Biochemist: Which surface of the target does the binder cover?

Structural biologist: The target is the RCK C-terminal domain of TrkA, a potassium uptake protein from Halomonas elongata. The binder, a nanobody, covers an aspartate-rich patch and the neighbouring loop and strands. Every structure and outcome here is computed from models rather than measured.

Biochemist: We number each chain sequentially, without an antibody scheme.

The target is: VNVHSLRRGAAEAIEAIAHGDTQSSKVVGRAIGDIDLPSGTTIGAVVRGKEVLIAHDDVVVESGDHVILFVIDKRRIRDVERLFQV

The starting nanobody is: QVQLQESGGGLVQAGGSLRLSCAASGSISSFNKVGWYRQAPGKLRELVAAIYRRGNTDYADSVKGRFTISRDNAKNTVYLQMNSLKAEDTAVYYCNAKRKSGFLTVDYWGQGTQVTVSS

The two are predicted to dock like this:
Amino acid sequence: VNVHSLRRGAAEAIEAIAHGDTQSSKVVGRAIGDIDLPSGTTIGAVVRGKEVLIAHDDVVVESGDHVILFVIDKRRIRDVERLFQV
Amino acid sequence: QVQLQESGGGLVQAGGSLRLSCAASGSISSFNKVGWYRQAPGKLRELVAAIYRRGNTDYADSVKGRFTISRDNAKNTVYLQMNSLKAEDTAVYYCNAKRKSGFLTVDYWGQGTQVTVSS
């Protein structure tokens, strides 16, 4: 994942790429509201090709999507990495 | 503030059944996920089953076909029906719920209920 610090480390922006399919992935094929997000995180946007989708709970993540997350605790970055592992 | 209260644990013989209940002090329709975790002595807490707002469910491989998660929104309660219980199912079972508070995901945990499966 790519990590960008915000407000001098008070929060982190994370770019994670969704890989796999509905059987191998914890995120592919799920609406954002049905993804088991770590505590202290949120999904802000989904980048699909050239389009940016503002994250609503009904948006379904597809393989190849770049998911933009915000975390307020740097320790949750590991949990985000695990969420996106196949 | 959300409070979760588990009930229905106890001692049961192998092959038997139990139903766990998790009652929430607020509306369970506000949660993105409600589920059950378990922790046996000396082991890490593991997900057992979860039900999501849109009705999707997840189960640990070790319990598929034996356990069923369900919810009753009117009673603000989530159930775990546990059938064909085995000794390895012995653990403290915790109710967990997740929802957004503002933008961020927040976890709530119950205090746990003991399930003991004897031979």

Each variant is made from the best design so far, the incumbent, and compared with it. Take tyrosine 52 to lysine. This CDR2 ring rests against target Asp34 and Asp36. Would that be a step backward?

Structural biologist: Yes, predicted binding worsens, and the variant has no reliable placement on the target. A positive charge looks sensible beside two aspartates, but the ring's broad surface probably matters more.

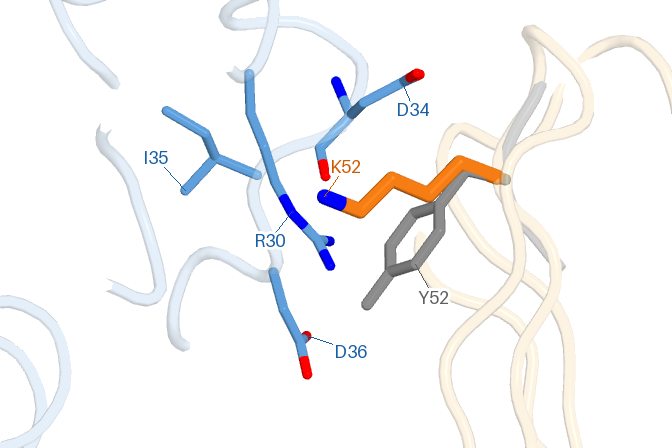
Tyrosine 52 to lysine, overlaid on the earlier pose near target Asp34 and Asp36, with the old side chain gray, the new one orange and target residues blue. Each close-up shows one of several predicted models, with close polar atoms joined by dashes; a bond that most other predictions lack is treated as absent in the text.

Biochemist: Lys100 in CDR3 forms a salt bridge with target Asp57. Would lysine 100 to arginine be preferred over the incumbent?

Structural biologist: No, neither is predicted to bind better. Arginine trades that bridge for a hydrogen bond to the backbone of target Ile32. Binder Arg54 also loses its bridge to target Asp58, and binder Thr105 leaves target Leu37. Keeping a long, positive side chain may be enough here.

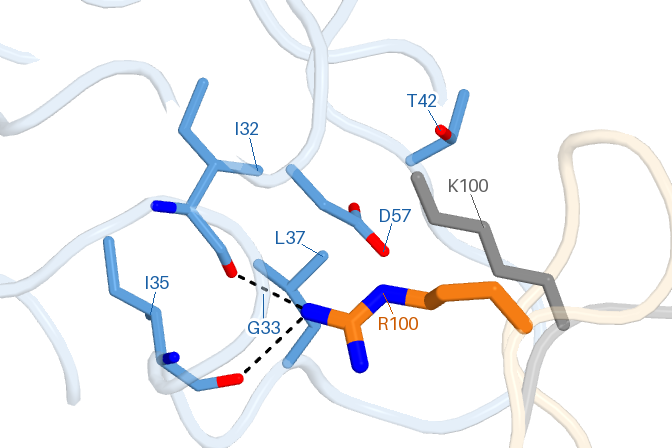
Lysine 100 to arginine, with target Ile32 and Asp57.

Biochemist: Consider threonine 57 to isoleucine with threonine 105 to valine. Thr57 has no lasting contact. Thr105 lies against target Leu37, Pro38 and Ser39, and hydrogen bonds with Ser39, Gly40 and Thr41. How does the pair fare?

Structural biologist: It fares better in the prediction and becomes the incumbent. Ile57 stays out of contact. Val105 keeps the backbone bonds and Leu37 packing, but loses the hydroxyl's bond to Thr41 and the packing on Pro38 and Ser39. Binder Asn56 now touches target Arg30. The hydroxyl seems dispensable, though neither mutation can take the credit alone.

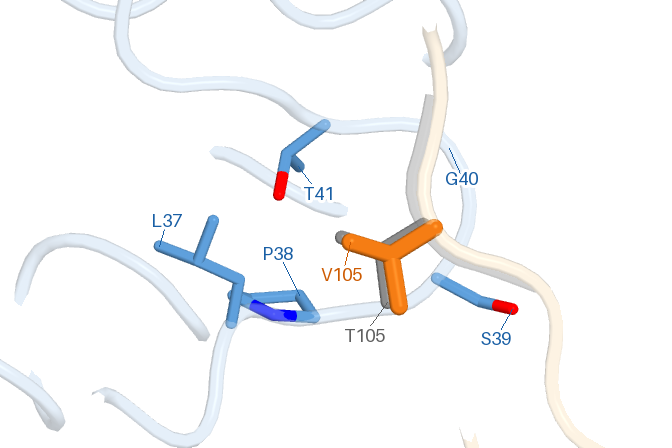
Threonine 105 to valine, with target Leu37 through Thr41.

Biochemist: Asn56 touches target Arg30 and hydrogen bonds to target Asp34. What does asparagine 56 to serine do to the bound state?

Structural biologist: The modelled bound state is destabilised. Serine keeps the bonds to Asp34 but no longer reaches Arg30, which may be the cost in this setting.

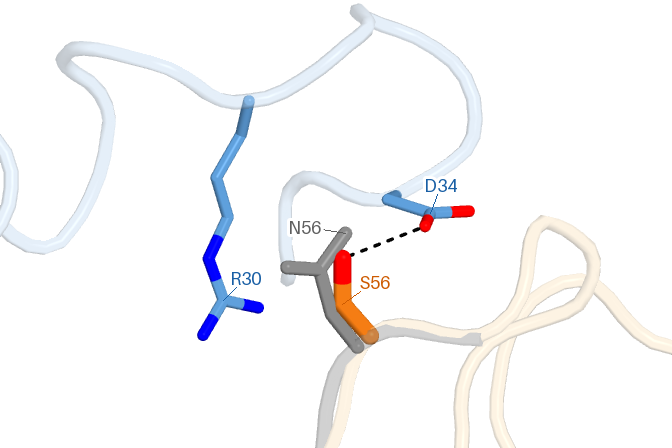
Asparagine 56 to serine, with target Arg30 and Asp34.

Biochemist: Lys100 still pairs with target Asp57. Does lysine 100 to asparagine favour or disfavour binding?

Structural biologist: It is predicted to disfavour binding. Asparagine finds no steady partner, binder Asn32 loses its bond to the backbone of target Gly33, and binder Asn56 leaves target Arg30. Since arginine is tolerated without the bridge, length or general positive charge is probably what is missed.

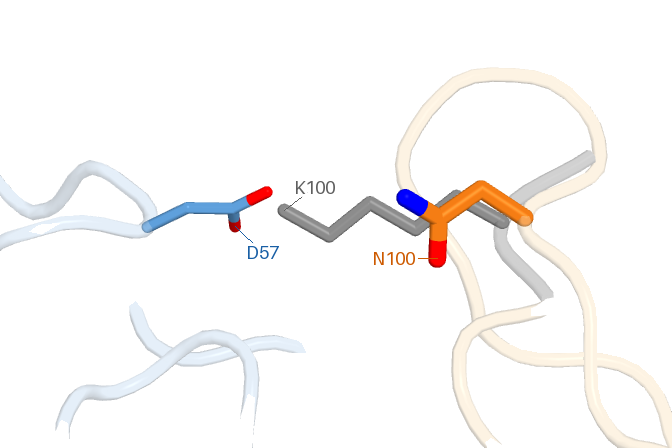
Lysine 100 to asparagine, with target Asp57.

Biochemist: Arg53 in the incumbent only grazes target Asp34 and Asp57. Would arginine 53 to proline set the binder back?

Structural biologist: No, it is a predicted step forward, and the new incumbent. Proline merely brushes target Gly33 and Asp34, and binder Asn32 loses its bond to Gly33, so contacts don't explain the gain. Removing a bulky, underused side chain may help CDR2 settle.

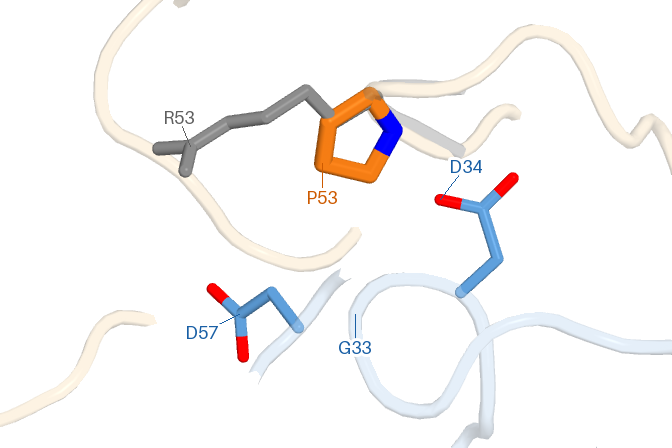
Arginine 53 to proline, with target Gly33, Asp34 and Asp57.

Biochemist: The binder's Asp58 makes a salt bridge with target Arg30. Would aspartate 58 to glutamine be preferred?

Structural biologist: No, the incumbent is expected to bind far better, and the variant has no trustworthy pose. Glutamine is longer and neutral, so it probably cannot replace that charge pair as an anchor.

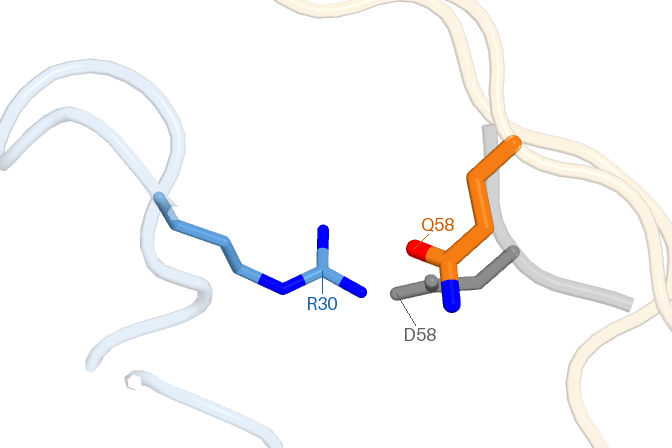
Aspartate 58 to glutamine, with target Arg30.

Biochemist: Take proline 53 to tyrosine with valine 105 to asparagine. Pro53 skims target Gly33 and Asp34, while Val105 touches target Leu37 and bonds through its backbone to the following residues. How does this variant fare?

Structural biologist: Far worse by prediction, with no convincing docked arrangement. The ring might crowd CDR2, or asparagine might suit the Leu37 surface poorly. This variant cannot separate the two.

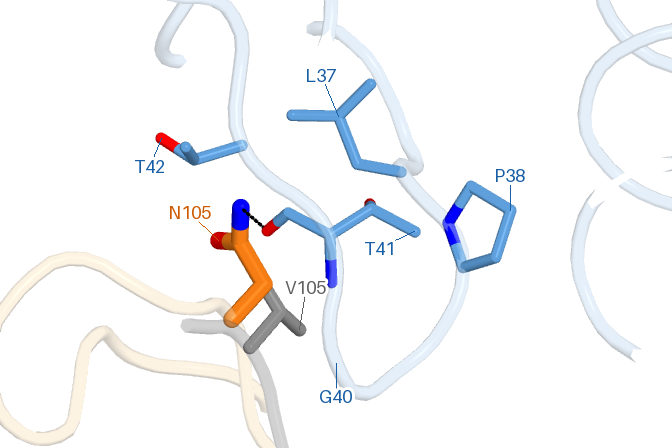
Valine 105 to asparagine, with target Leu37, Pro38, Gly40, Thr41 and Thr42.

Biochemist: Lys98 bridges to target Asp36 and hydrogen bonds to the backbone of target Leu37. How does lysine 98 to arginine affect the bound state?

Structural biologist: The computed bound state is stabilised, so arginine carries forward. It keeps the Asp36 bridge and drops the Leu37 bond, while CDR3 rearranges. Binder Lys100 leaves target Asp57 to lie against Leu37 and bond to the Thr41 backbone. Binder Phe103 swaps its bond to target Thr42 for a backbone pairing with Gly40, which binder Leu104 stops touching. The gain may come from this reseating of the loop.

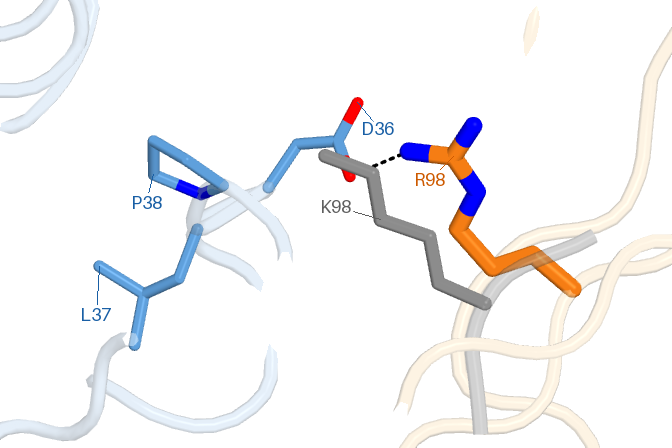
Lysine 98 to arginine, with target Asp36, Leu37 and Pro38.

Biochemist: Binder Asp58 remains paired with target Arg30. Does aspartate 58 to asparagine favour or disfavour binding?

Structural biologist: It strongly disfavours predicted binding. The nanobody adopts a different pose, with asparagine hydrogen bonding to target Asp34. Asparagine nearly matches aspartate in shape, which points to the negative charge as the essential feature.

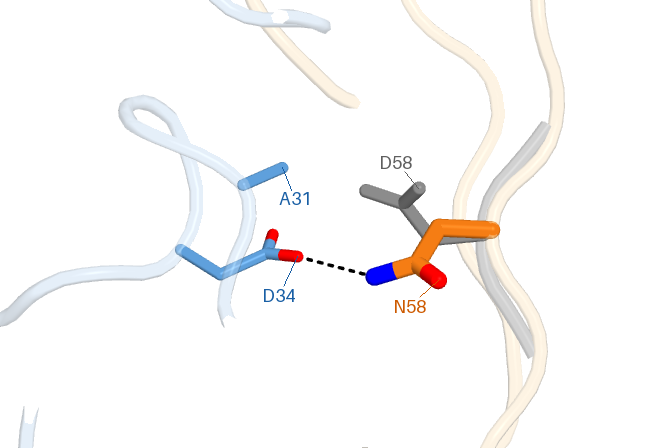
Aspartate 58 to asparagine, with the earlier binder overlaid on the variant's pose near target Ala31 and Asp34.

Biochemist: Consider arginine 54 to tyrosine with asparagine 56 to serine. Arg54 contacts target Asp34 and Asp57 and bridges to target Asp58. Asn56 touches target Arg30 and bonds to Asp34. Would that be a step backward?

Structural biologist: No, the models show a step forward, and both mutations join the incumbent. Tyr54 gives up the bridge but spreads across target Ala31, Gly33, Asp34, Asp57 and Asp58, keeping its backbone bond to Asp34. Ser56 again holds Asp34 without reaching Arg30. Serine alone is unfavourable in the earlier background, so the ring's broad packing is a plausible cause, but tyrosine is not tested separately.

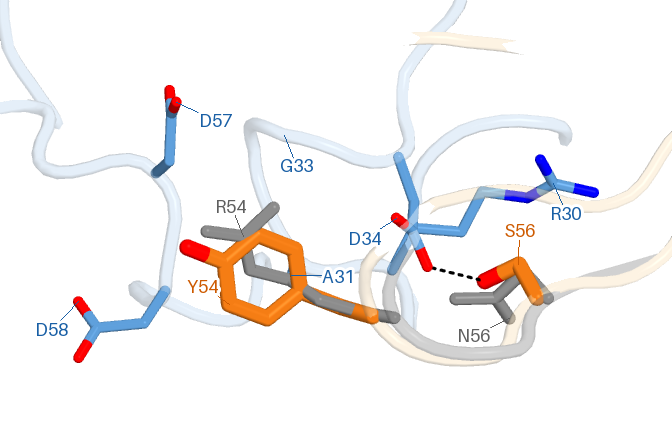
Arginine 54 to tyrosine and asparagine 56 to serine, with target Arg30, Ala31, Gly33, Asp34, Asp57 and Asp58.

Biochemist: Ser56 bonds to target Asp34 through both side chain and backbone. Would serine 56 to histidine be preferred?

Structural biologist: No, the incumbent is predicted to bind far better. Histidine reaches target Arg30 but loses the side-chain bond to Asp34, and binder Tyr52 comes off target Asp36. Touching Arg30 is apparently insufficient. The site seems to need a compact hydrogen-bond donor, which serine and asparagine both provide.

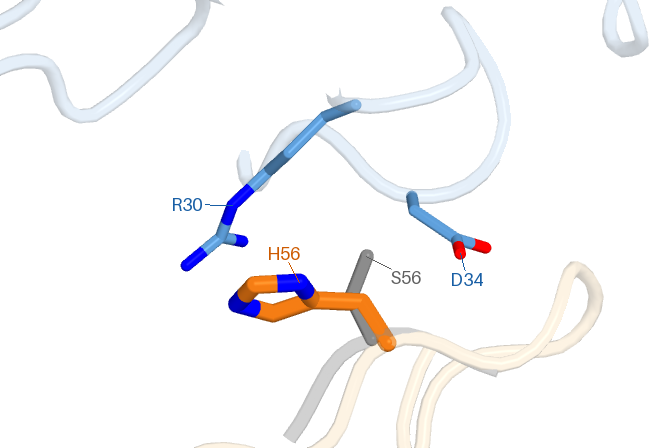
Serine 56 to histidine, with target Arg30 and Asp34.

Biochemist: Val105 now just rests against target Ser39. How does valine 105 to histidine fare?

Structural biologist: About equally in the models, so valine stays. Histidine adds packing on target Pro38 and a bond to the Leu37 backbone. The cost of taking a polar group out of water may offset those contacts.

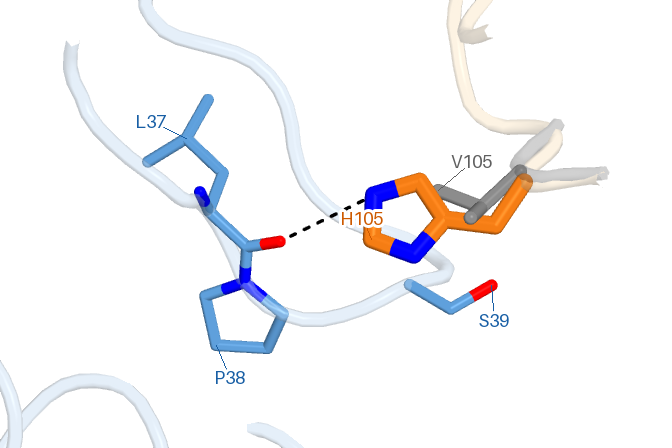
Valine 105 to histidine, with target Leu37, Pro38 and Ser39.

Biochemist: Tyr52 still lies against target Asp34 and Asp36. What does tyrosine 52 to glutamate do to the bound state?

Structural biologist: It is predicted to be greatly destabilised, and no dependable pose emerges. Glutamate would bring negative charge beside two aspartates. Since lysine also loses, removing the ring is probably part of the problem.

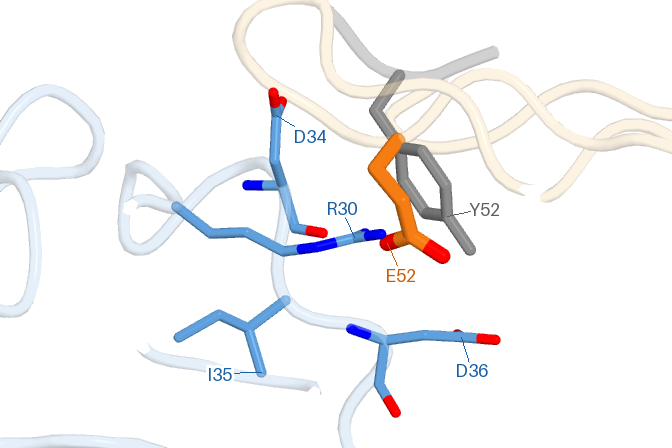
Tyrosine 52 to glutamate, overlaid on the earlier pose near target Asp34 and Asp36.

Biochemist: Tyr54 covers the patch from target Ala31 and Gly33 across to Asp57 and Asp58. Does tyrosine 54 to asparagine favour or disfavour binding?

Structural biologist: It heavily disfavours binding in the prediction, leaving the placement uncertain. Asparagine is probably too short to span a patch that tyrosine and arginine can both reach across.

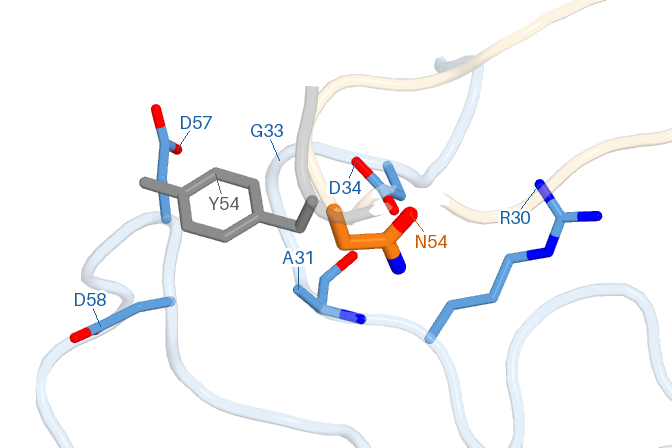
Tyrosine 54 to asparagine, overlaid on the earlier pose near target Ala31, Gly33, Asp34, Asp57 and Asp58.

Biochemist: Pro53 makes only glancing contact with target Gly33 and Asp34. Would proline 53 to alanine be a step backward?

Structural biologist: No, predicted binding more or less stands still, and proline stays. Alanine has the backbone NH that proline lacks and bonds to Asp34, while binder Asn32 regains its bond to Gly33. Small size may therefore matter more than proline's rigidity.

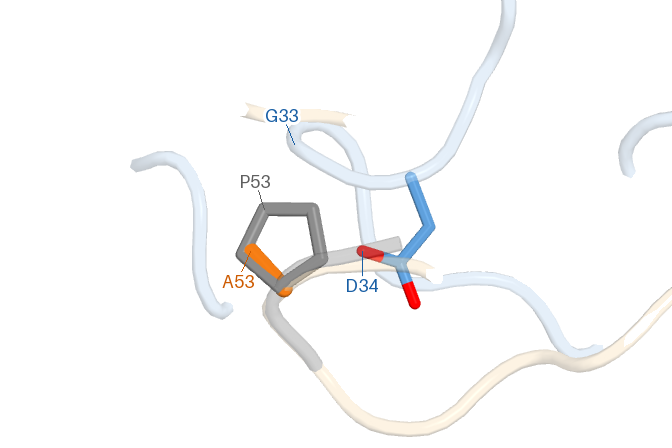
Proline 53 to alanine, with target Gly33 and Asp34.

Biochemist: At that same light contact with target Gly33 and Asp34, would proline 53 to tyrosine alone be preferred?

Structural biologist: No, the incumbent is computed to bind far better, and the variant cannot be placed with confidence. There is probably no room for the ring. This mutation could also account for the earlier loss alongside asparagine 105, whose own effect remains unknown.

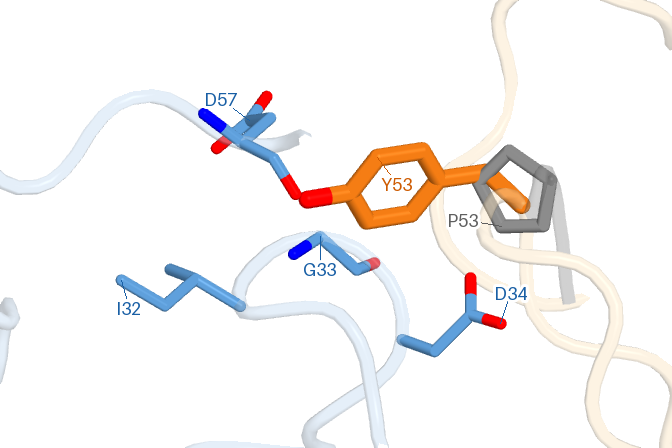
Proline 53 to tyrosine, overlaid on the earlier pose near target Ile32, Gly33, Asp34 and Asp57.

Biochemist: Take aspartate 58 to valine with lysine 100 to glycine. Binder Asp58 pairs with target Arg30, and Lys100 touches target Leu37 and bonds to the Thr41 backbone. How does this pair fare?

Structural biologist: Far worse in the models, without a credible pose. Losing the charge at 58 could suffice, judging from glutamine and asparagine. Glycine also removes the lysine's reach, but its share is unresolved.

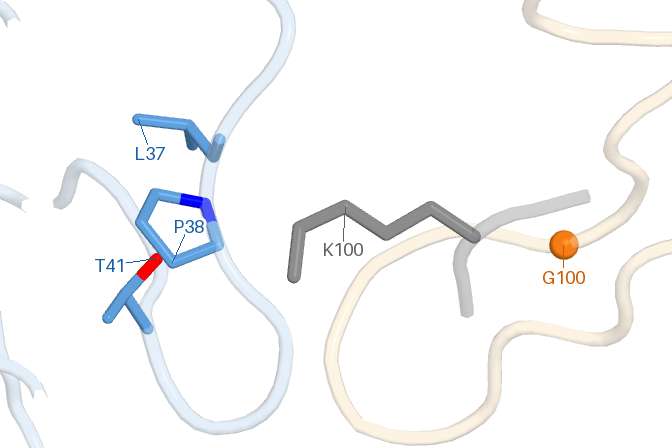
Lysine 100 to glycine, overlaid on the earlier pose near target Leu37, Pro38 and Thr41.

Biochemist: Arg98 bridges to target Asp36, and Val106 has no persistent contact. How would arginine 98 to lysine with valine 106 to aspartate affect the bound state?

Structural biologist: Its predicted stability is essentially unaltered, so the incumbent stays. Lysine keeps the bridge and Asp106 finds no steady partner. Either positive residue seems able to serve Asp36, though the paired mutation could mask arginine's earlier advantage.

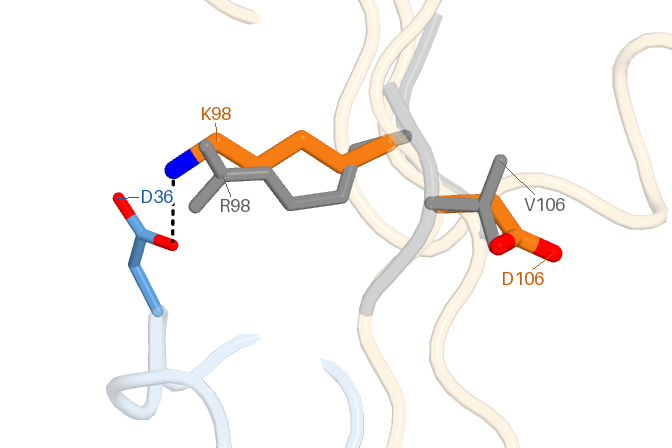
Arginine 98 to lysine and valine 106 to aspartate, with target Asp36.

Biochemist: Which design comes out best overall?

Structural biologist: The one carrying Pro53, Tyr54, Ser56, Ile57, Arg98 and Val105. It is predicted to bind far better than the starting nanobody, with a confidently modelled interface.

Its sequence is: QVQLQESGGGLVQAGGSLRLSCAASGSISSFNKVGWYRQAPGKLRELVAAIYPYGSIDYADSVKGRFTISRDNAKNTVYLQMNSLKAEDTAVYYCNARRKSGFLVVDYWGQGTQVTVSS

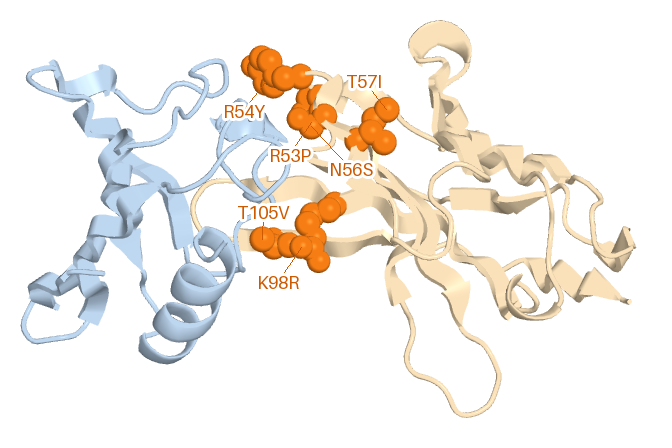
The whole final complex, with the target pale blue, the binder pale orange and side chains that differ from the start as orange spheres.

Biochemist: So what does this target want from a binder?

Structural biologist: The predictions favour a CDR2 that fits closely around target Asp34, with tyrosines at binder positions 52 and 54, a small residue at 53 and a compact hydrogen-bond donor at 56. They favour aspartate at binder 58 opposite target Arg30, and positive charge at binder 33 and 98 opposite target Asp36, although 33 is never varied.

In CDR3, a long, positive side chain suits position 100, while 105 accepts valine or histidine. Binder Phe103, also never varied, covers target Gly40, Thr41, Thr42, Phe70 and Ile72.

The models argue against neutralising binder Asp58, putting bulky rings at 53 or 56, shortening 54 or 100, or replacing Tyr52 with a charged residue. Acidic as this surface is, they favour positive charge only at particular positions, and close packing elsewhere.